# Mutating a nanobody against UPF0235 protein D3876_05200

The target was UPF0235 protein D3876_05200 from Sphingomonas.

Target sequence: MAVWRADAKGITVSVRVTPRASRDAVLEPKGGWLPVRLRAPPVEGAANGALVRFLASALDLPRRDVMIRSGEAARLKHVRLEGDPERLAEALERLYRASP

Starting nanobody, numbered sequentially along the chain: QVQLQESGGGLVQPGGSLRLSCAASGRTISRYTSSWFRQAPGKEREFVAVALSSGGSTFYADSVQGRFTVSRDDAKNTVYLQMNSLKPEDTAVYYCAISEMDGTRIIRRYWGQGTQVTVSS

This is the structural model for those sequences.
């Protein structure tokens, strides 16, 4: 269902970013991607920084454990999350299930 | 007190299938995140699959995606791991786990004793 890939030390999430949104939110997975809306402007550094901050805060991770692995200049990104894969998967699902 | 007992392990040829079962006692599994881990000789225990407590979504390690399916039967208080297209690299002791969540944090995890899976020609 979700497009998360796990290994021993964490998960890698396929994210589709929409900048200039009214609020930061994780939406239900669609088409193999996890939609993430960010208030940040559509400028690469601002959107990437906002993505890292948002996910770190929402998942209770230090910022150093949230890394953009690919797609830094694109709306389609692969984001690495370091931590317990079981906890991270549950946390992400709870985030998007709470979205309207 | 929670106890988990795995079964269904054994010797199988490459390409074969096995179904592991994990019977829980002492607590109902419906409130818990249910997962499978494995440990090969000389390696650290690694995540294999999880069935989440919220919504029942499932997630898999990259190495088993598309080949393994985790499920559970709440009426039988049992977690399953269906393993298809087995490879020698899947040889390991497989452990069932259930995790008690507080929001997005694991506050307690319970482990089974493990069941050996050997994939060899």
């Amino acid at each position: 269902m979700a497009v998360w890939r796990a290994d021993a030390k964490g998960i890698t999430v396929s994210v589709r970013v929409t900048p200039r949104a009214s609020r930061d939110a994780v939406l239900e997975p669609k088409g193999g991607w996890l939609p993430v809306r960010l208030r940040a402007p559509p400028v690469e550094g601002a959107a990437n920084g906002a993505l890292v901050r948002f996910l770190a805060s929402a998942l209770d991770l230090p910022r150093r454990d949230v890394m953009i692995r690919s797609g830094e200049a694109a709306r389609l990104k692969h984001v690495r999350l370091e931590g317990d894969p079981e906890r991270l998967a549950e946390a992400l699902e709870r985030l998007y299930r709470a979205s309207p | 007190q929670v106890q988990l007992q795995e079964s269904g392990g054994g010797l199988v040829q490459p390409g074969g299938s096995l179904r592991l079962s994990c019977a829980a006692s002492g607590r109902t599994i419906s409130r818990y995140t249910s997962s499978w881990f494995r440990q090969a000789p000389g390696k650290e225990r690694e995540f294999v699959a999880v069935a989440l407590s919220s919504g029942g979504s499932t997630f898999y390690a990259d190495s088993v995606q598309g080949r393994f399916t985790v499920s559970r039967d709440d009426a039988k208080n049992t977690v399953y791991l269906q393993m298809n297209s087995l490879k020698p690299e899947d040889t390991a002791v497989y452990y069932c786990a259930i995790s008690e969540m507080d929001g997005t944090r694991i506050i307690r995890r319970y482990w089974g004793q493990g069941t050996q899976v050997t994939v060899s020609s």

All structures and binding outcomes here were predicted computationally, and none was measured.

## T104->D

Due to T104->D in the binder's CDR3, the predicted interaction was undermined. The mutation put a negative charge in place of a small hydroxyl side chain, but neither version could be placed reliably on the target, so no contact explained the loss.

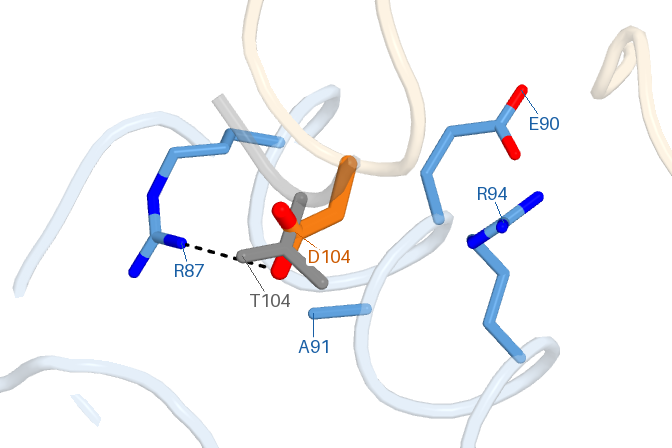
T104->D with target R87, E90, A91 and R94, showing the old side chain in gray, the new one in orange and target residues in blue. The close-ups each come from a single predicted structure, whose polar contacts are dashed; only those that persist from model to model count as bonds in the text.

## T104->N

When the T104->N design was assessed, it was predicted to bind less strongly than the parent. Its placement was also uncertain, but a loss with a neutral amide suggested that charge alone had not been aspartate's problem.

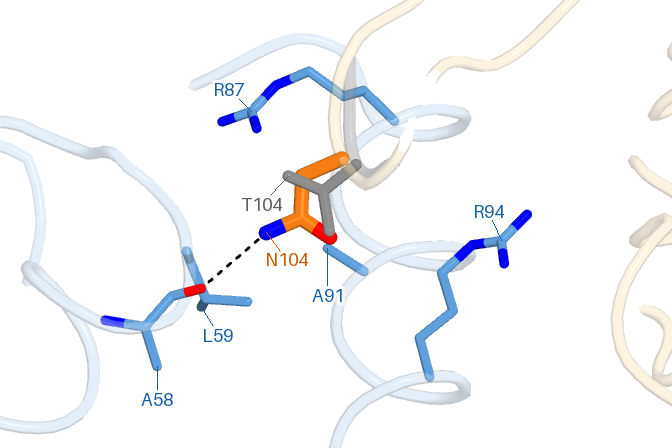
T104->N with target A58, L59, R87, A91 and R94.

## M101->L

With M101->L introduced into CDR3, modelled binding weakened. Leucine kept the position hydrophobic while trading a flexible chain for a branched one, and there was no dependable binding geometry to show why that mattered.

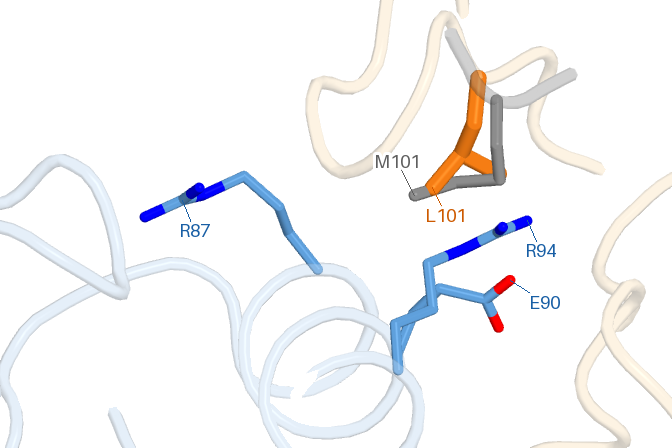
M101->L with target R87, E90 and R94.

## M101->I

M101->I was expected to weaken binding. Both branched replacements had now fallen short, hinting that methionine's length or flexibility was useful, although the contacts remained unknown.

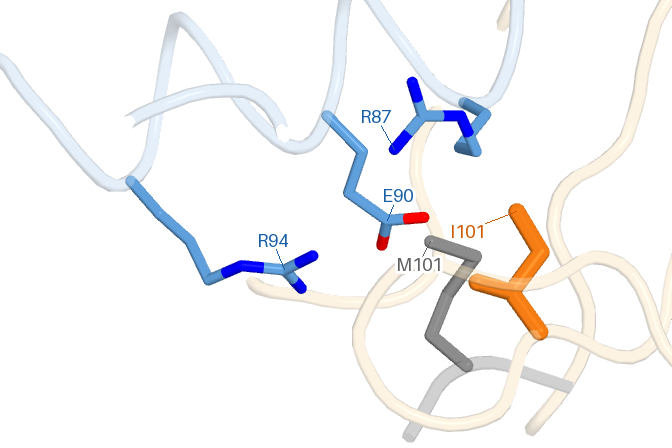
M101->I with target R87, E90 and R94.

## S99->K

S99->K in CDR3 undermined the computed interaction. A small polar residue became long and positively charged, but the complex was too uncertain to separate the effects of size and charge.

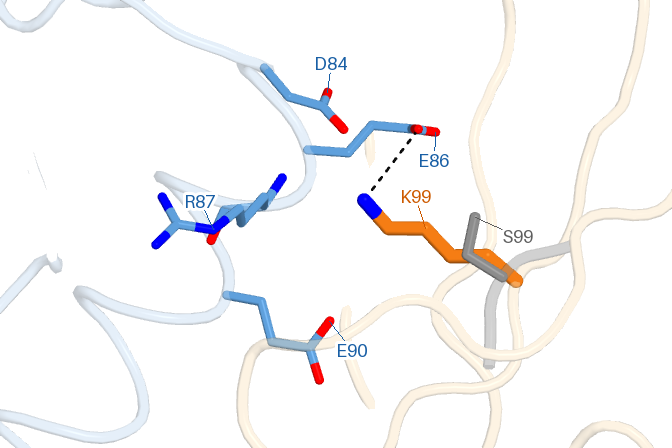
S99->K with target D84, E86, R87 and E90.

## R105->Q

The R105->Q design was predicted to bind about as strongly as the parent. Removing this CDR3 charge left the binding mode unresolved, and the mutation was not kept.

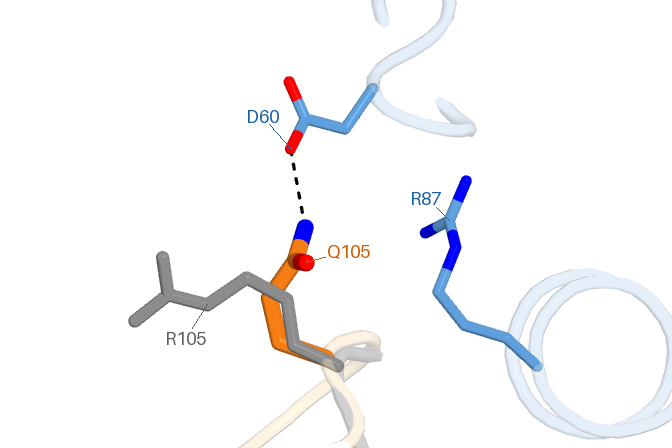
R105->Q with target D60 and R87.

## S57->D

Once S57->D was introduced into CDR2, predicted binding weakened. A carboxylate replaced a neutral hydroxyl, with no trustworthy contacts to account for the result.

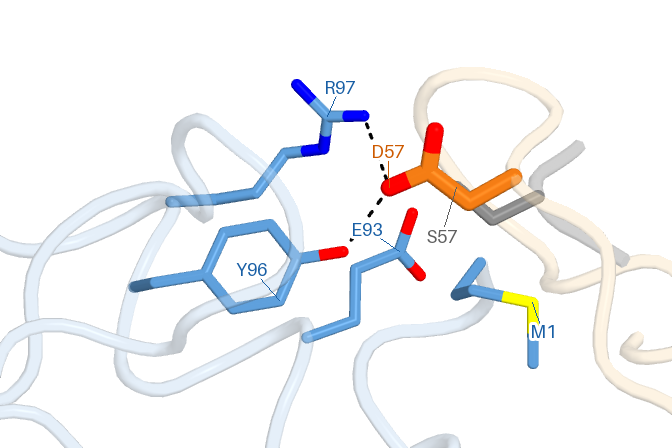
S57->D with target E93, Y96 and R97.

## T104->F

T104->F was expected to weaken binding. An aromatic ring thus joined an acid and an amide in faring worse than threonine, for reasons the uncertain complex could not reveal.

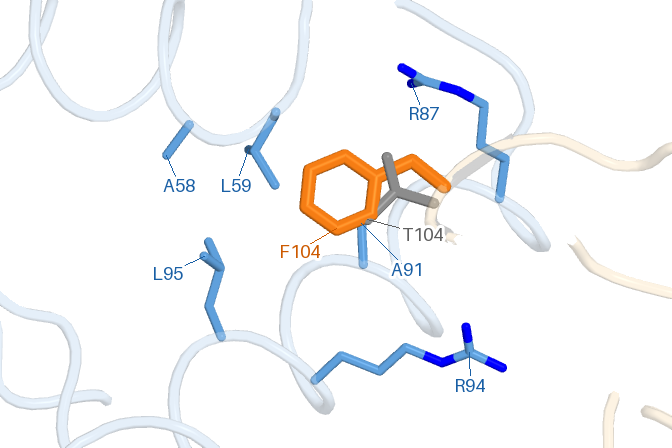
T104->F with target A58, L59, R87, A91, R94 and L95.

## S53->G

Due to S53->G in CDR2, the modelled interaction was undermined. Glycine removed a hydroxyl and may have loosened the loop, but without a reliable orientation either explanation was a guess.

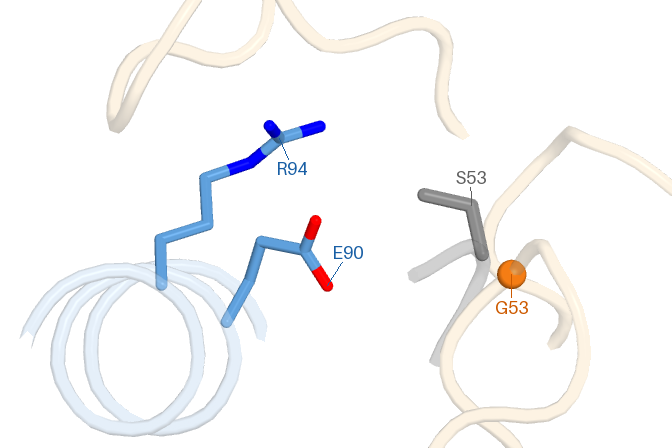
S53->G with target E90 and R94.

## G55->A

On assessment, the G55->A design was predicted to bind about as well as the parent. The extra methyl group in CDR2 did not settle where the nanobody sat, and the starting sequence remained the parent.

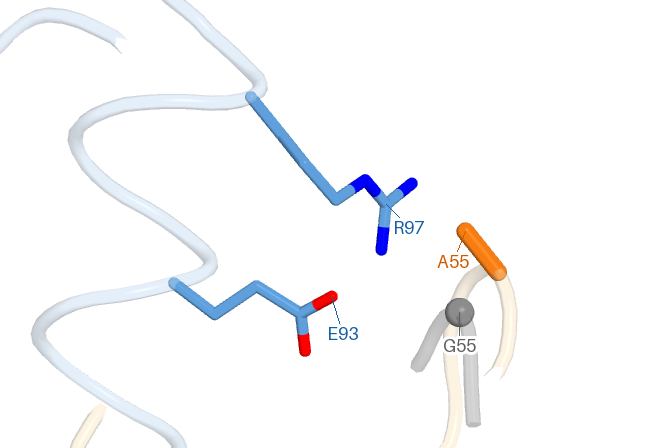
G55->A with target E93 and R97.

## F59->G

With F59->G introduced into CDR2, predicted binding improved greatly. For the first time the nanobody took up a well-defined position on the target, with its G59 just grazing W4 on a target strand.

Since glycine contributed almost no contact, the gain probably came from removing an obstacle: the phenyl ring may have kept the surrounding binder surface from seating. Extra backbone freedom could also have helped. This design became the parent.

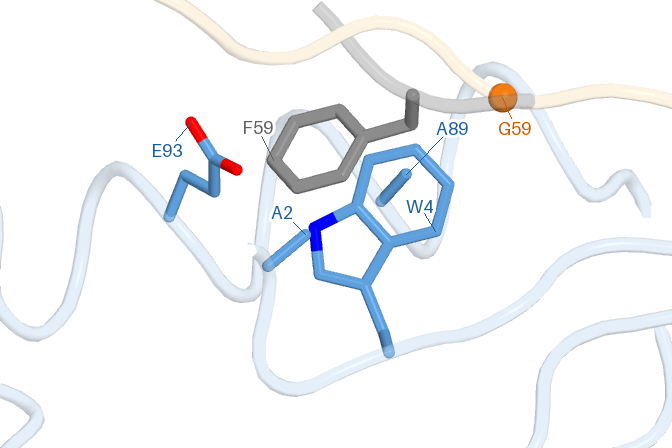
F59->G with target A2, W4, A89 and E93.

## R105->Y

R105->Y was expected to weaken binding. In the parent, binder R105 formed a salt bridge with D60 in a target loop, whereas tyrosine offered that residue only a hydrogen bond.

Binder S54 gained a hydrogen bond to target R97, but target R87 lost both its packing with binder M101 and its backbone hydrogen bond with binder T104. That disturbance of CDR3 may have mattered alongside the lost charge, whose removal had been tolerated with glutamine in the unsettled starting design. The parent kept R105.

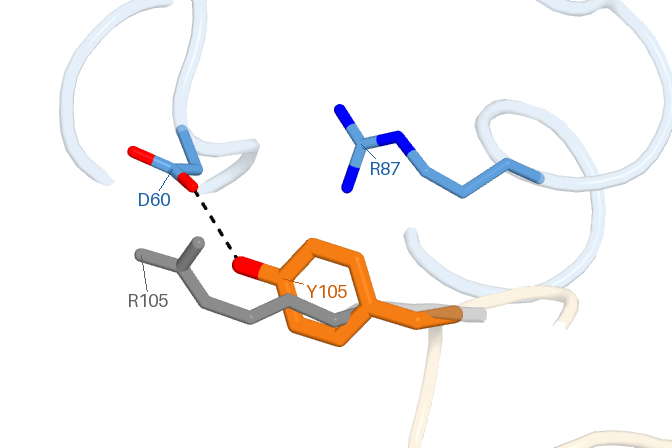
R105->Y with target D60 and R87.

## S99->L

Due to S99->L, the predicted interaction was strongly reinforced. Serine had made a hydrogen bond to target E86, while leucine lay against both E86 and R87 on the target helix. The binder's framework residue F37 also came into contact with target E86.

Glutamate and arginine carry their charges at the ends of hydrocarbon stems, which a nonpolar side chain can cover. That packing was apparently worth more than serine's hydrogen bond. The new parent carried F59->G + S99->L.

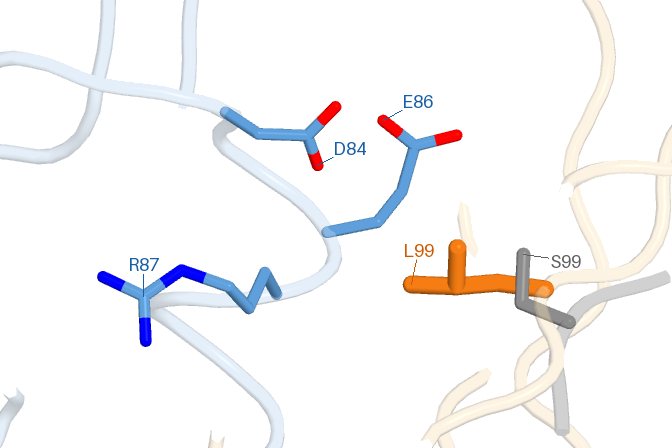
S99->L with target D84, E86 and R87.

## G59->L

The G59->L design was predicted to bind far less strongly than the parent. Where glycine had only brushed target W4, leucine pressed against W4, R5 and A6, and binder F47 gained packing with target E86.

However, binder V50 and S57 no longer packed against target W4, and binder T33 lost its packing with target E86. Like phenylalanine before it, leucine seemed to act as a wedge, making its own contacts at its neighbours' expense. G59 was retained.

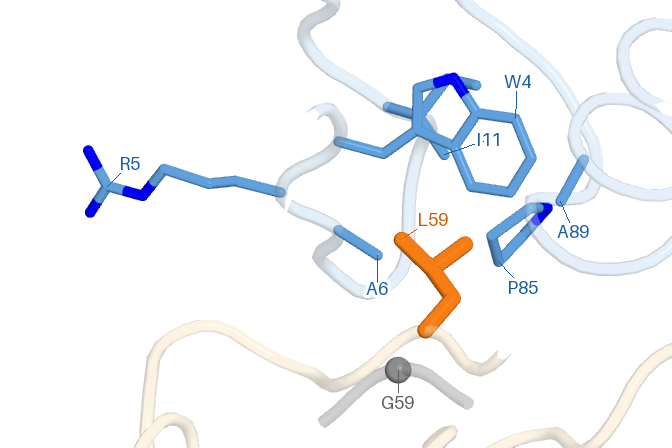
G59->L with target W4, R5 and A6.

## S54->V

When S54->V was introduced into CDR2, computed binding weakened. Serine had made only glancing contact with target R97, whereas valine rested against target E90, E93, R94 and R97.

In exchange, binder S57 lost its packing with target W4 and its backbone hydrogen bond to target E93, and binder T33 stopped packing against target E86. The branched side chain probably shifted the loops out of a better fit, and it was not carried forward.

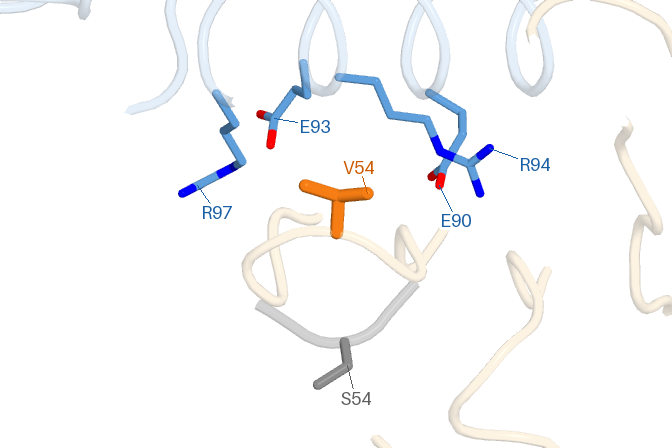
S54->V, with the old binder laid onto the new pose, beside target E90, E93, R94 and R97.

## S53->H

S53->H was expected to weaken binding. Serine had made backbone hydrogen bonds to target E90 and R97, plus a side-chain hydrogen bond to E90. Histidine leaned on both residues but kept only the backbone bond to E90.

Packing apparently could not replace that polar network. The earlier loss with glycine was also consistent with a role for the small hydroxyl, and S53 stayed.

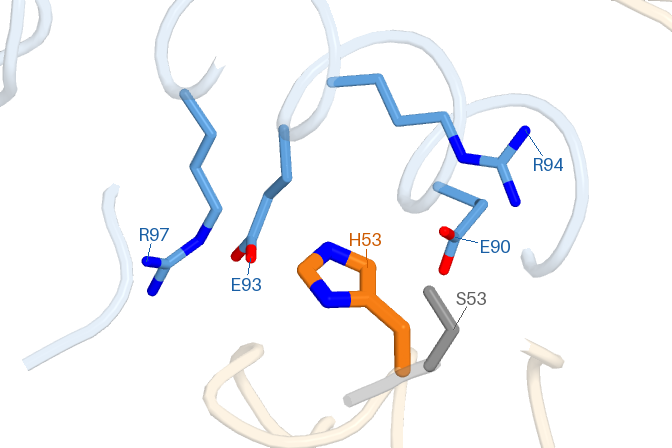
S53->H with target E90, E93, R94 and R97.

## L52->N

Due to L52->N in CDR2, the modelled interaction was undermined. Leucine had nestled between W4 on the target strand and A89, E90 and E93 on the helix. Asparagine kept the helix contacts and added hydrogen bonds to target E93 and the backbone of A89, but no longer packed against W4.

Polar groups must shed water to form such bonds, so the net gain was probably too small to repay the lost hydrophobic contact. The parent kept L52.

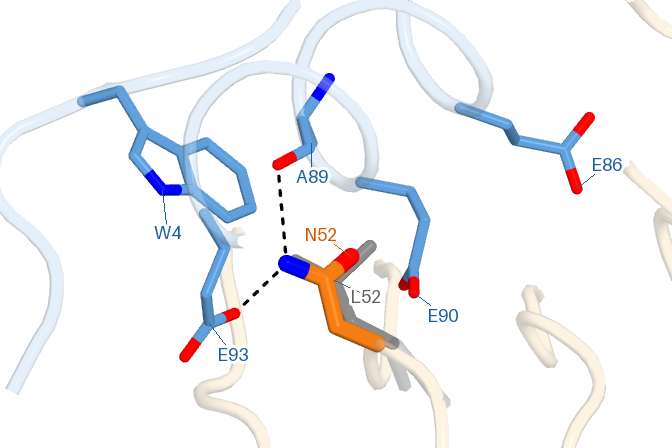
L52->N with target W4, A89, E90 and E93.

## L99->R

When assessed, the L99->R design was predicted to bind far less strongly than the parent. Arginine formed salt bridges with target D84 and E86 and still packed against E86, but gave up leucine's contact with target R87. Elsewhere, binder T104 gained packing with target A91.

In the parent, binder R109 already paired with those two acids, so another positive charge near it and target R87 may have been costly to bury. Lysine's earlier loss at this position fitted that reading. L99 was retained.

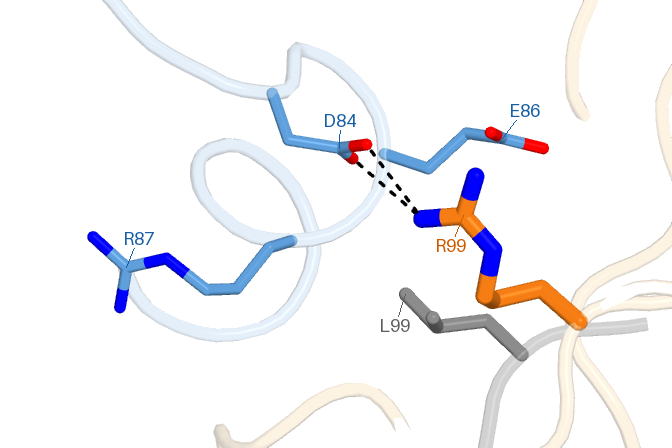
L99->R with target D84, E86 and R87.

## F59->G + S99->L

The best design overall carried F59->G + S99->L. It had a confidently modelled interface and was predicted to bind far more strongly than the starting nanobody.

Final sequence: QVQLQESGGGLVQPGGSLRLSCAASGRTISRYTSSWFRQAPGKEREFVAVALSSGGSTGYADSVQGRFTVSRDDAKNTVYLQMNSLKPEDTAVYYCAILEMDGTRIIRRYWGQGTQVTVSS

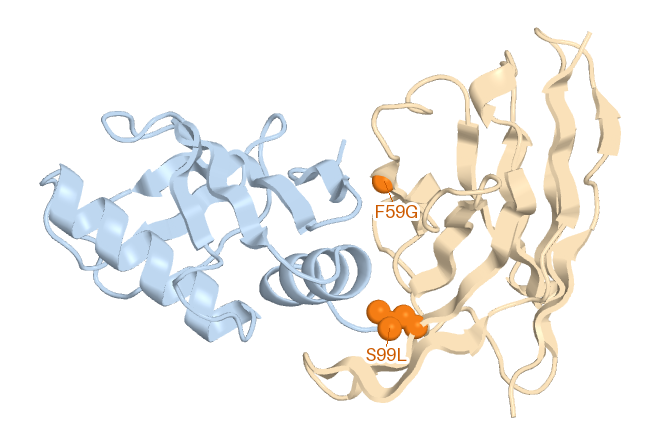
The whole final complex, with the target in pale blue, the binder in pale orange and the changes F59->G + S99->L as orange spheres.

## What this target wanted from a binder

The predictions favored a binder that covered target W4 and the helix face from E86 to E93 together. Glycine at binder position 59 appeared to make room for V50, L52 and S57 to reach that tryptophan. Leucine was preferred at binder position 99, against target E86 and R87, with binder F37, M101 and I106 adding nonpolar contact nearby.

Small hydroxyl residues supplied hydrogen bonds: binder T33 and S53 to target E90, binder S35 to target E86, and binder S57 to target E93. Binder T104 made a backbone hydrogen bond to target R87. Salt bridges joined binder R109 to target D84 and E86, and binder D62 to target R5, while binder F47 covered target A6 and D7.

On the binder, the predictions argued against bulk at 59, larger replacements for serine at 53 and 54, a polar amide at 52, tyrosine at 105 and positive charge at 99. They repeatedly favored preserving the fit of the whole interface over adding contacts at the mutated residue.